Engineer: I'd like to start from the surface being covered. The target is HicA, the toxin half of a bacterial toxin–antitoxin pair, and the binder is a nanobody. What does the binder sit on?

Analyst: A mixed patch. Helices supply leucines, acidic side chains and some lysine, while neighbouring strands add a leucine, a tryptophan and several basic side chains. A binder therefore meets grease and both signs of charge within one footprint. Everything said here about binding, structures and outcomes alike, comes from computed models; none of it has been measured.

Engineer: Here are the two chains, each numbered sequentially from its first residue rather than by an antibody scheme.

Target, HicA: MGKKEKILEQARRNPQGLSFDDFESLLLLCRWELKRQRGSHRFWYSPNKYRISIQPMKDGKAKAYQVKQFLETYDRENG

Starting nanobody: DVQLVESGGGLVQAGGSLGLSCAASGTIDDIFRIGWYRQAPGKQREMVATSKLKMLTNYADSAKGRFTISRDNAKNTVYLQMNSLKPEDTAVYYCNYKLIGFSEENDEYWGQGTQVTVSS

In silico complex, binder last:
Amino acid sequence: MGKKEKILEQARRNPQGLSFDDFESLLLLCRWELKRQRGSHRFWYSPNKYRISIQPMKDGKAKAYQVKQFLETYDRENG
Amino acid sequence: DVQLVESGGGLVQAGGSLGLSCAASGTIDDIFRIGWYRQAPGKQREMVATSKLKMLTNYADSAKGRFTISRDNAKNTVYLQMNSLKPEDTAVYYCNYKLIGFSEENDEYWGQGTQVTVSS
């Protein structure tokens, strides 16, 4: 199982437990592009140019609803 | 596996400059984050400079305007240029690589450290 598939499995199983670094690694592995940072917000674009705004929680984890937003877009684009 | 070899540390007068480098053994393809950290005696290790996603450079307040992190992909080497050095910059400096990947897979590597001593 490759790196993308391992992180994707964790994101689906437990989005609340995914670190923000792992989330951004997943975005890179899925060919998303970071286009802009404004404060703590980072704006990522999917290959089909859907934009998601993400930011870390204070403990360094990803916000679960942002992971779910990514998963919905990813599934729609690769489904 | 990946081994990191730091160099460039030493003794320097206050106001001087010093360049640190961190060479990685083997092939390093997809780096998520590179960084320099330091630890002075009796203090916790602290971030000095990081570069993430090739565009998100972050510096500690104490380093801003004086230190610059950079990378030479052809040499698999990361640099920290330190200018206007002060005695409070005295510490062991460590380089750190995190590869794109799952954090549960031990994709993070640390060097052994290089001593920087700034005399007045």

Analyst: That starting nanobody is the first running best. Each step is compared with whatever holds that place at the time.

Engineer: The first step pairs two substitutions, L53I in CDR2 and I100R in CDR3. How does the pair affect the binder compared with the running best?

Analyst: It probably underperforms the running best, and by a large margin, so neither substitution is kept. In the running best, the binder's Leu53 packs against the target's Leu28, Leu34 and Trp44. Ile100 lies against the target's Ser25, Leu28 and Leu29, and its backbone hydrogen-bonds to the target's Lys3. With both changes the model no longer settles on a reliable placement, so no new contacts can be read. A long, charged arginine probably suits the leucines around position 100 poorly, but the two effects can't be separated.

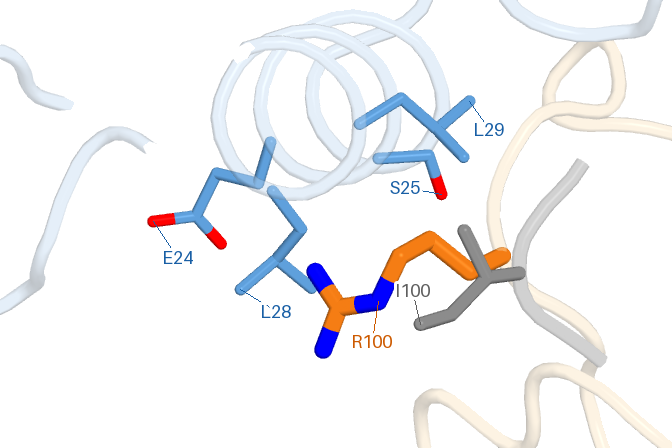
Close-up of I100R laid onto the earlier design's pose, with the old side chain in gray, the new one in orange and the target's Glu24, Ser25, Leu28 and Leu29 in blue. These views use one predicted model apiece and draw its polar contacts as dashes; a bond that most other predictions lack is treated as absent in the text.

Engineer: The next step changes only position 100 in CDR3: I100Y. Verdict?

Analyst: Detrimental, by prediction, and again the drop is large; Ile100 stays. The residue being replaced touches the target's Ser25, Leu28 and Leu29 through its side chain and Lys3 through its backbone. With tyrosine, the modelled placement becomes too uncertain to say which of these survive. Tyrosine is uncharged, so charge can't be the problem here. Its size may be, if there is little spare room at this point.

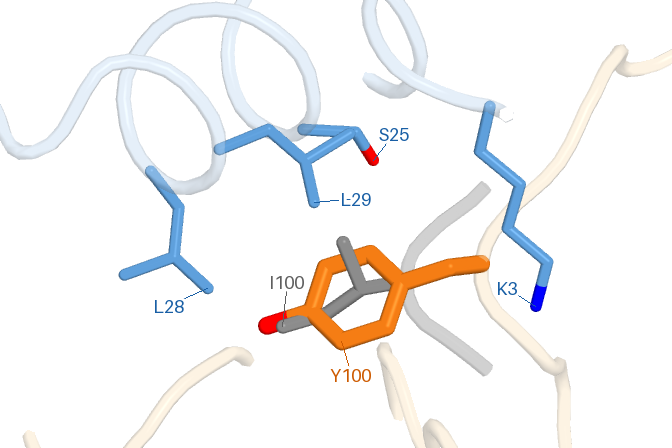
Close-up of I100Y, with the target's Lys3, Ser25, Leu28 and Leu29.

Engineer: Further along CDR3 is Glu105. Should E105S be considered a gain-of-binding variant?

Analyst: No, it is predicted to lose binding, and the running best is unchanged. Glu105 forms a salt bridge with the target's Lys6 and also packs along it. The serine that replaces it makes no lasting contact with the target. Serine is short and carries no charge, so the likely cost is the lost attraction to that lysine.

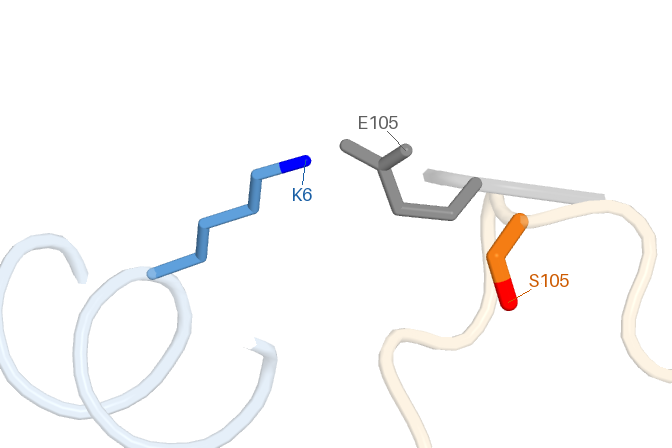
Close-up of E105S, with the target's Lys6.

Engineer: Now CDR1, with R33H. How does it compare with the running best?

Analyst: It probably underperforms, so Arg33 is retained. In the running best, Arg33 forms a salt bridge with the target's Asp21. His33 has no stable contact with the target in the model. Histidine is shorter than arginine and is often uncharged near neutral pH, which makes it a weaker partner for an acidic residue; that is the probable reason.

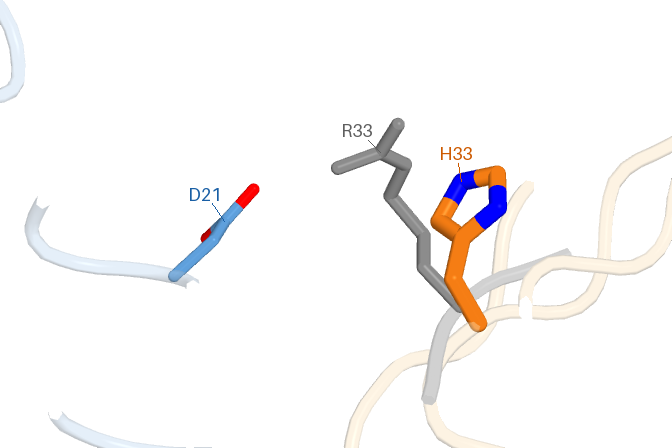
Close-up of R33H, with the target's Asp21.

Engineer: Back to position 105, this time with E105D. Verdict?

Analyst: Beneficial, according to the prediction, and E105D is carried forward into the running best. Asp105 keeps the salt bridge to the target's Lys6, though without the packing that glutamate adds. Elsewhere in CDR3, the binder's Asp107 gains a salt bridge with the target's Lys3. Aspartate preserves the negative charge that serine removes, which probably explains why the two substitutions differ. The extra bridge at Asp107 may account for the improvement over glutamate.

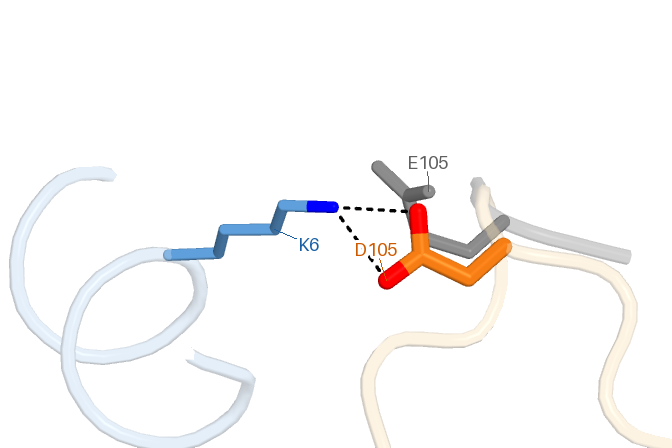
Close-up of E105D, with the target's Lys6.

Engineer: The next step is F32W, in CDR1. Should it be considered a gain-of-binding variant?

Analyst: No, it is expected to lose binding, and Phe32 stays. Phe32 packs against the target's Asp21, Glu24, Ser25 and Leu28, whereas Trp32 keeps only Asp21 and Leu28. Other contacts disappear too: Arg33 no longer bridges to the target's Asp21, Lys52 no longer bridges to its Glu24, and the backbone of Gly101 no longer hydrogen-bonds to its Ser25. Tryptophan is still aromatic but larger, and the extra bulk may disturb the neighbouring loops.

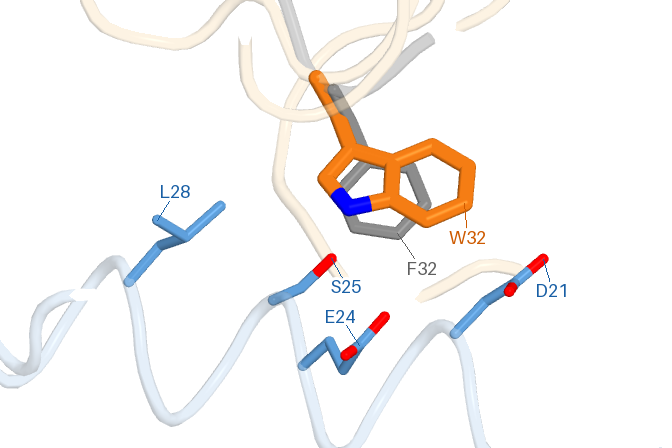
Close-up of F32W, with the target's Asp21, Glu24, Ser25 and Leu28.

Engineer: What about a smaller greasy side chain at the same place, F32L?

Analyst: It probably matches the running best, so there is no reason to adopt it. Leu32 packs only against the target's Asp21, giving up Glu24, Ser25 and Leu28, and the salt bridge between the binder's Asp107 and the target's Lys3 is lost as well. Those losses would suggest a weaker binder, so the contacts don't explain the even result. The most that can be said is that leucine seems tolerated here.

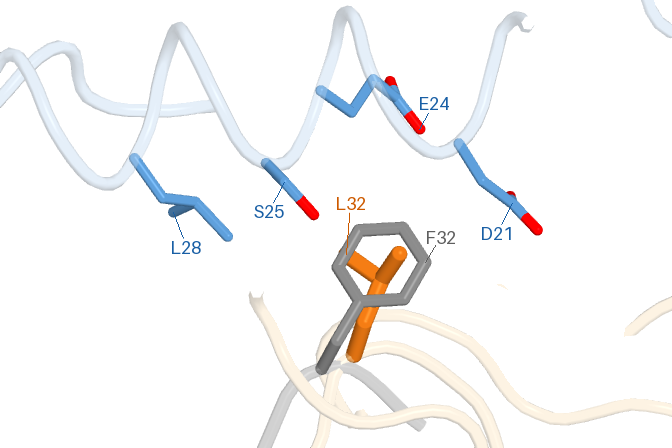
Close-up of F32L, with the target's Asp21, Glu24, Ser25 and Leu28.

Engineer: Then CDR2, with L53A on its own. Verdict?

Analyst: Detrimental, as modelled, and Leu53 remains. Leu53 fills the space against the target's Leu28, Leu34 and Trp44, while Ala53 makes no steady contact with the target. Two CDR3 contacts vanish as well: Phe102 against the target's Lys6, and the salt bridge from Asp107 to its Lys3. Alanine is nonpolar but small, so it probably leaves too little greasy surface to cover those target residues.

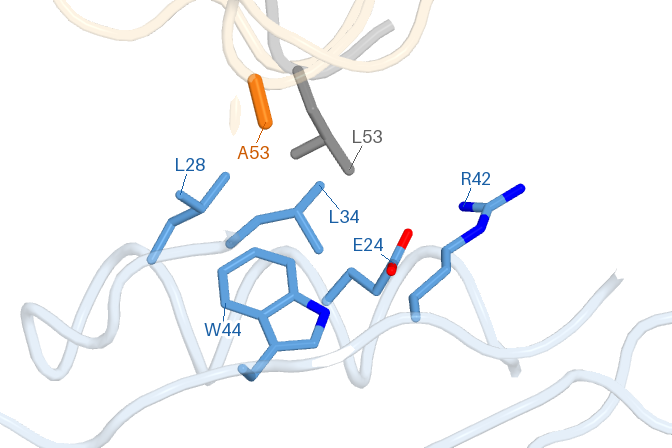
Close-up of L53A, with the target's Glu24, Leu28, Leu34, Arg42 and Trp44.

Engineer: Position 100 comes up again, with I100A. Should this one be considered a gain-of-binding variant?

Analyst: Yes, it is predicted to gain binding, by a large margin, and I100A joins E105D in the running best. Ala100 still touches the target's Ser25, Leu28 and Leu29, and its backbone keeps the hydrogen bond to Lys3. Around it the interface shifts. The binder's Asp30 now packs against the target's Leu29 and bridges to its Arg31, and Leu53 trades the target's Leu28 for Glu24. In exchange, Phe32 loses contact with Leu28 and Arg33 loses its bridge to Asp21. A small nonpolar side chain probably fits here where larger ones are harder to place.

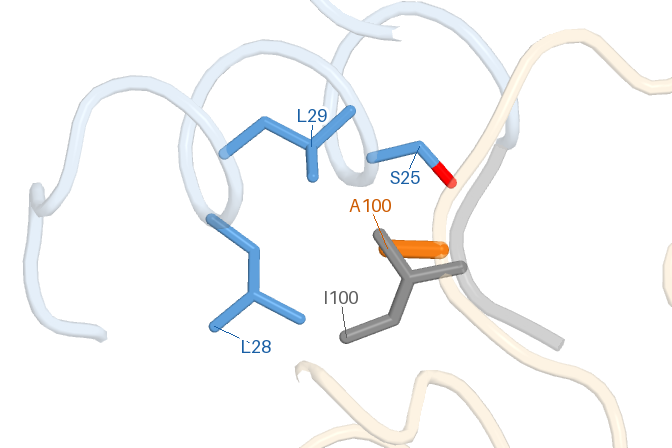
Close-up of I100A, with the target's Ser25, Leu28 and Leu29.

Engineer: Now L53M in CDR2. How does it affect this binder compared with the running best?

Analyst: It probably underperforms, so Leu53 holds its place. Met53 keeps the contacts with the target's Glu24, Leu34 and Trp44 and even adds Leu28. Judged at this position alone, the contacts don't explain the decline. Elsewhere, Phe32 loses the target's Ser25 and Phe102 loses its Lys6, which may contribute. Having more neighbours doesn't guarantee a better prediction.

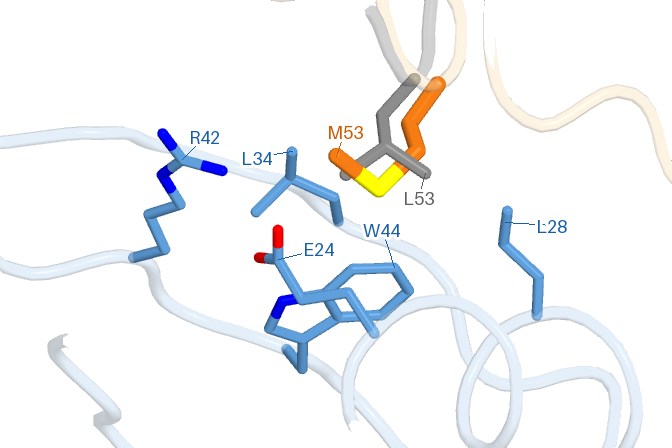
Close-up of L53M, with the target's Glu24, Leu28, Leu34, Arg42 and Trp44.

Engineer: In CDR1 there is a gentler substitution, I31V. Verdict?

Analyst: Neutral, by prediction, and Ile31 stays. It sits at the edge of the interface, with only marginal contact to the target's Leu28, and Val31 is much the same. Nearby, Asp30 gains packing against Leu28, while Phe102 loses the target's Lys6. Valine is a slightly smaller greasy side chain, so a small effect from such a peripheral position is plausible.

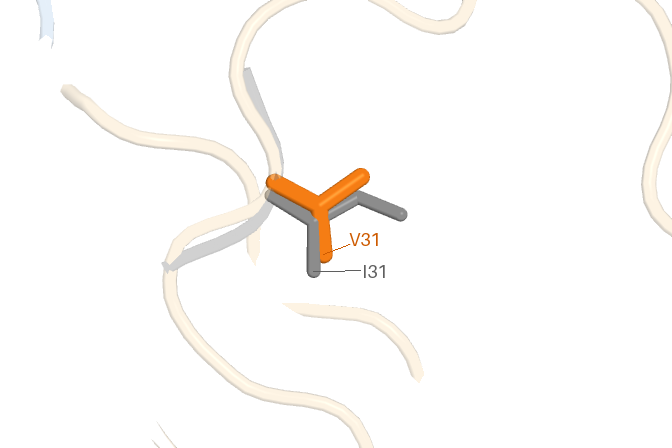
Close-up of I31V, where no target residue is close enough to be drawn.

Engineer: The next step makes two substitutions together, M55I in CDR2 and F102L in CDR3. Should the pair be considered gain-of-binding?

Analyst: Yes, the pair is predicted to gain binding, and both substitutions enter the running best. Ile55 packs against the target's Leu34, Lys35 and Arg36, just as Met55 does. Leu102 touches the target's Lys6, Ile7, Gln10 and Asp22, just as Phe102 does. With the contacts unchanged, they don't explain the improvement, and nothing here shows which substitution is responsible. Both swaps do keep a greasy side chain in place.

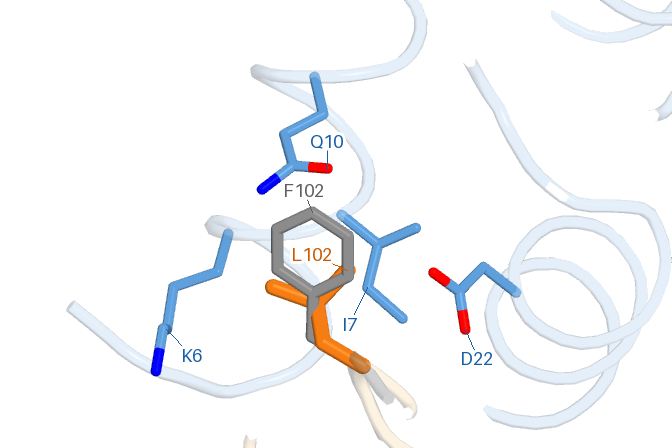
Close-up of F102L, with the target's Lys6, Ile7, Gln10 and Asp22.

Engineer: Position 55 now holds isoleucine. How does I55Y compare with the running best?

Analyst: It probably underperforms, so Ile55 is kept. Ile55 lies against the target's Leu34, Lys35 and Arg36, but Tyr55 only grazes Leu34. The binder's Lys52 gains a salt bridge with the target's Glu24, which evidently doesn't make up the difference in the prediction. Tyrosine is bulkier and more polar than isoleucine, and probably fits less well against this strand.

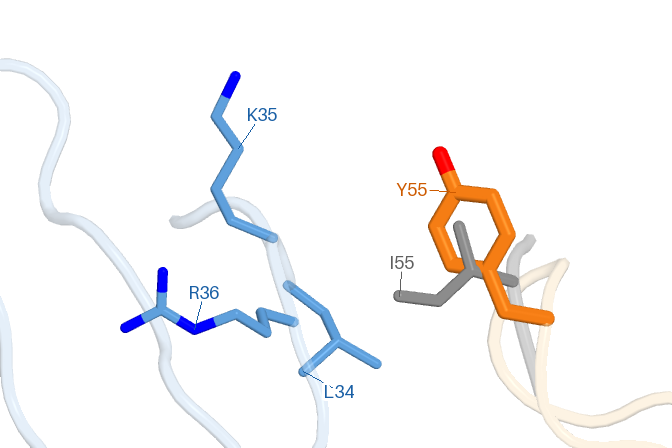
Close-up of I55Y, with the target's Leu34, Lys35 and Arg36.

Engineer: Another pair follows: F32L in CDR1 with L102F in CDR3, the latter restoring the original phenylalanine. Verdict?

Analyst: Detrimental, in the model's estimate, and neither is adopted. Leu32 keeps the target's Asp21 and Glu24 but loses Ser25. Phe102 keeps Ile7, Gln10 and Asp22 but loses Lys6. There are gains as well, with Lys52 bridging to the target's Glu24 and Leu53 reaching its Leu28. The lost packing at both positions may outweigh them, but the pair doesn't reveal which substitution matters more.

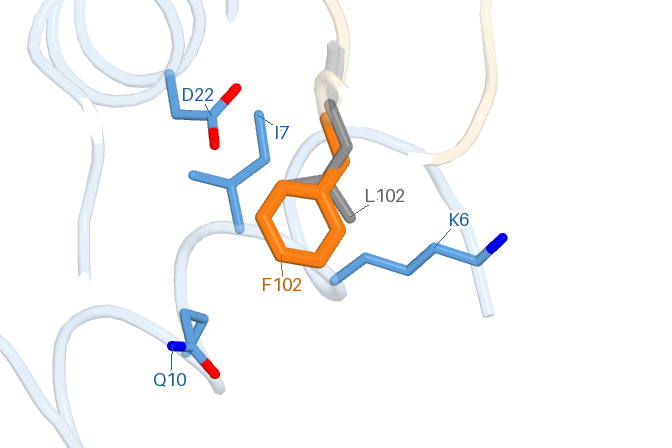
Close-up of L102F, with the target's Lys6, Ile7, Gln10 and Asp22.

Engineer: Position 32 again, now with F32S alone. Should it be considered a gain-of-binding variant?

Analyst: No, it is predicted to lose binding, and Phe32 stays. Phe32 packs against the target's Asp21, Glu24 and Ser25, while Ser32 manages no more than a glancing contact with Leu28. Serine is small and polar, so it probably can't replace the broad packing surface of phenylalanine.

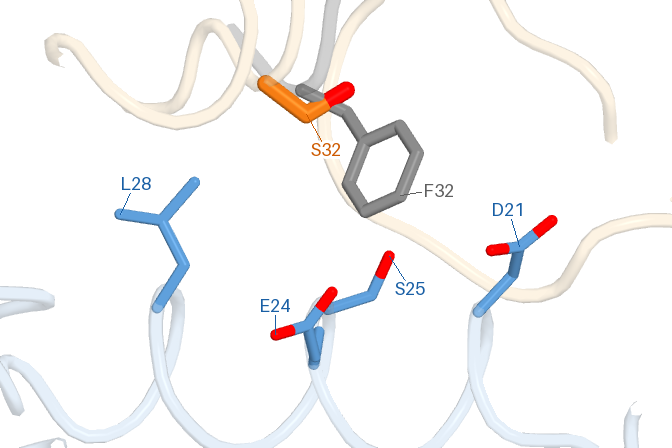
Close-up of F32S, with the target's Asp21, Glu24, Ser25 and Leu28.

Engineer: Next, charge goes into two greasy positions at once: I55D in CDR2 and L102R in CDR3. How does the pair affect the binder?

Analyst: It probably underperforms the running best, so Ile55 and Leu102 remain. Asp55 makes no stable contact, even though the target's Lys35 and Arg36 pack against isoleucine there. Arg102 still packs against the target's Lys6 and Ile7 but loses Gln10 and Asp22, and it places a positive charge near Lys6. That repulsion is a likely cost, alongside the lost packing at 55, though their shares can't be separated. Lys52 gains a bridge to the target's Glu24, without rescuing the prediction.

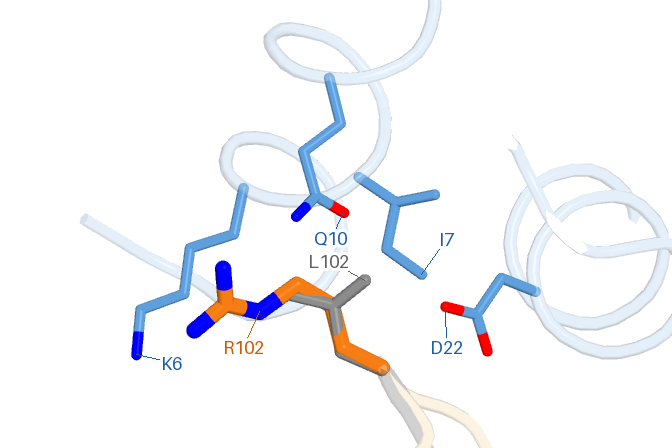
Close-up of L102R, with the target's Lys6, Ile7, Gln10 and Asp22.

Engineer: And L53G in CDR2 together with L102F in CDR3?

Analyst: Verdict: detrimental, with a large predicted drop, and the running best is unchanged. Leu53 packs against the target's Glu24, Leu34 and Trp44, whereas Gly53 has only a faint contact with Leu34. Phe102 touches the same four target residues as Leu102, and Lys52 gains a bridge to Glu24. Glycine has no side chain to cover the greasy patch, so the loss at 53 is the more visible suspect, but the pair doesn't isolate it.

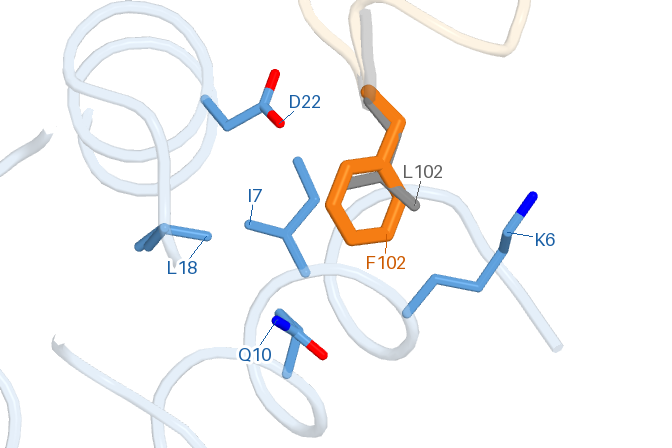
Close-up of L102F, with the target's Lys6, Ile7, Gln10, Leu18 and Asp22.

Engineer: Which design stands at the end, and what does it carry?

Analyst: The overall best is the running best formed by E105D, I100A, M55I and F102L together. It is predicted to be far better than the starting nanobody.

Final nanobody: DVQLVESGGGLVQAGGSLGLSCAASGTIDDIFRIGWYRQAPGKQREMVATSKLKILTNYADSAKGRFTISRDNAKNTVYLQMNSLKPEDTAVYYCNYKLAGLSEDNDEYWGQGTQVTVSS

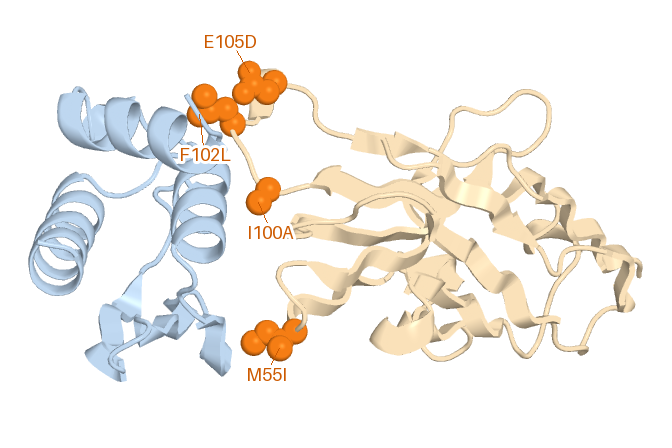
The whole final complex, with the target in pale blue, the binder in pale orange and the side chains that differ from the start as orange spheres.

Engineer: So what does this target want from a binder?

Analyst: The predictions favor greasy side chains of the right size at a few positions, with charge at the rim. At 53, leucine covers the target's Leu34 and Trp44; alanine and methionine each fare worse alone, and isoleucine and glycine appear only in losing pairs. At 55, isoleucine does better than tyrosine, and aspartate fails in a pair. At 32, phenylalanine is a sound choice: leucine alone is about equal, while tryptophan and serine are worse.

Engineer: And CDR3?

Analyst: Position 100 favors a small alanine beside the target's Ser25 and Leu29; isoleucine is inferior, tyrosine much worse, and arginine fails in a pair. At 102, leucine is favored, but every test there comes with a second substitution, so its advantage over phenylalanine is uncertain. Arginine there sits poorly beside the target's Lys6. Position 105 needs a negative charge for that same lysine, with aspartate ahead of glutamate and serine worse than glutamate.

Engineer: What remains open?

Analyst: Arg33 beats histidine in the starting design, yet its bridge to the target's Asp21 is absent from the final model, so its role there is unclear. Asp30, Lys52, Leu56, Ser103 and Asp107 also make contacts in the final model, but no step changes them, so keeping them is only a cautious default. Overall, the predictions advise against bulk at 100, polar or undersized side chains at the greasy positions, and positive charge near Lys6.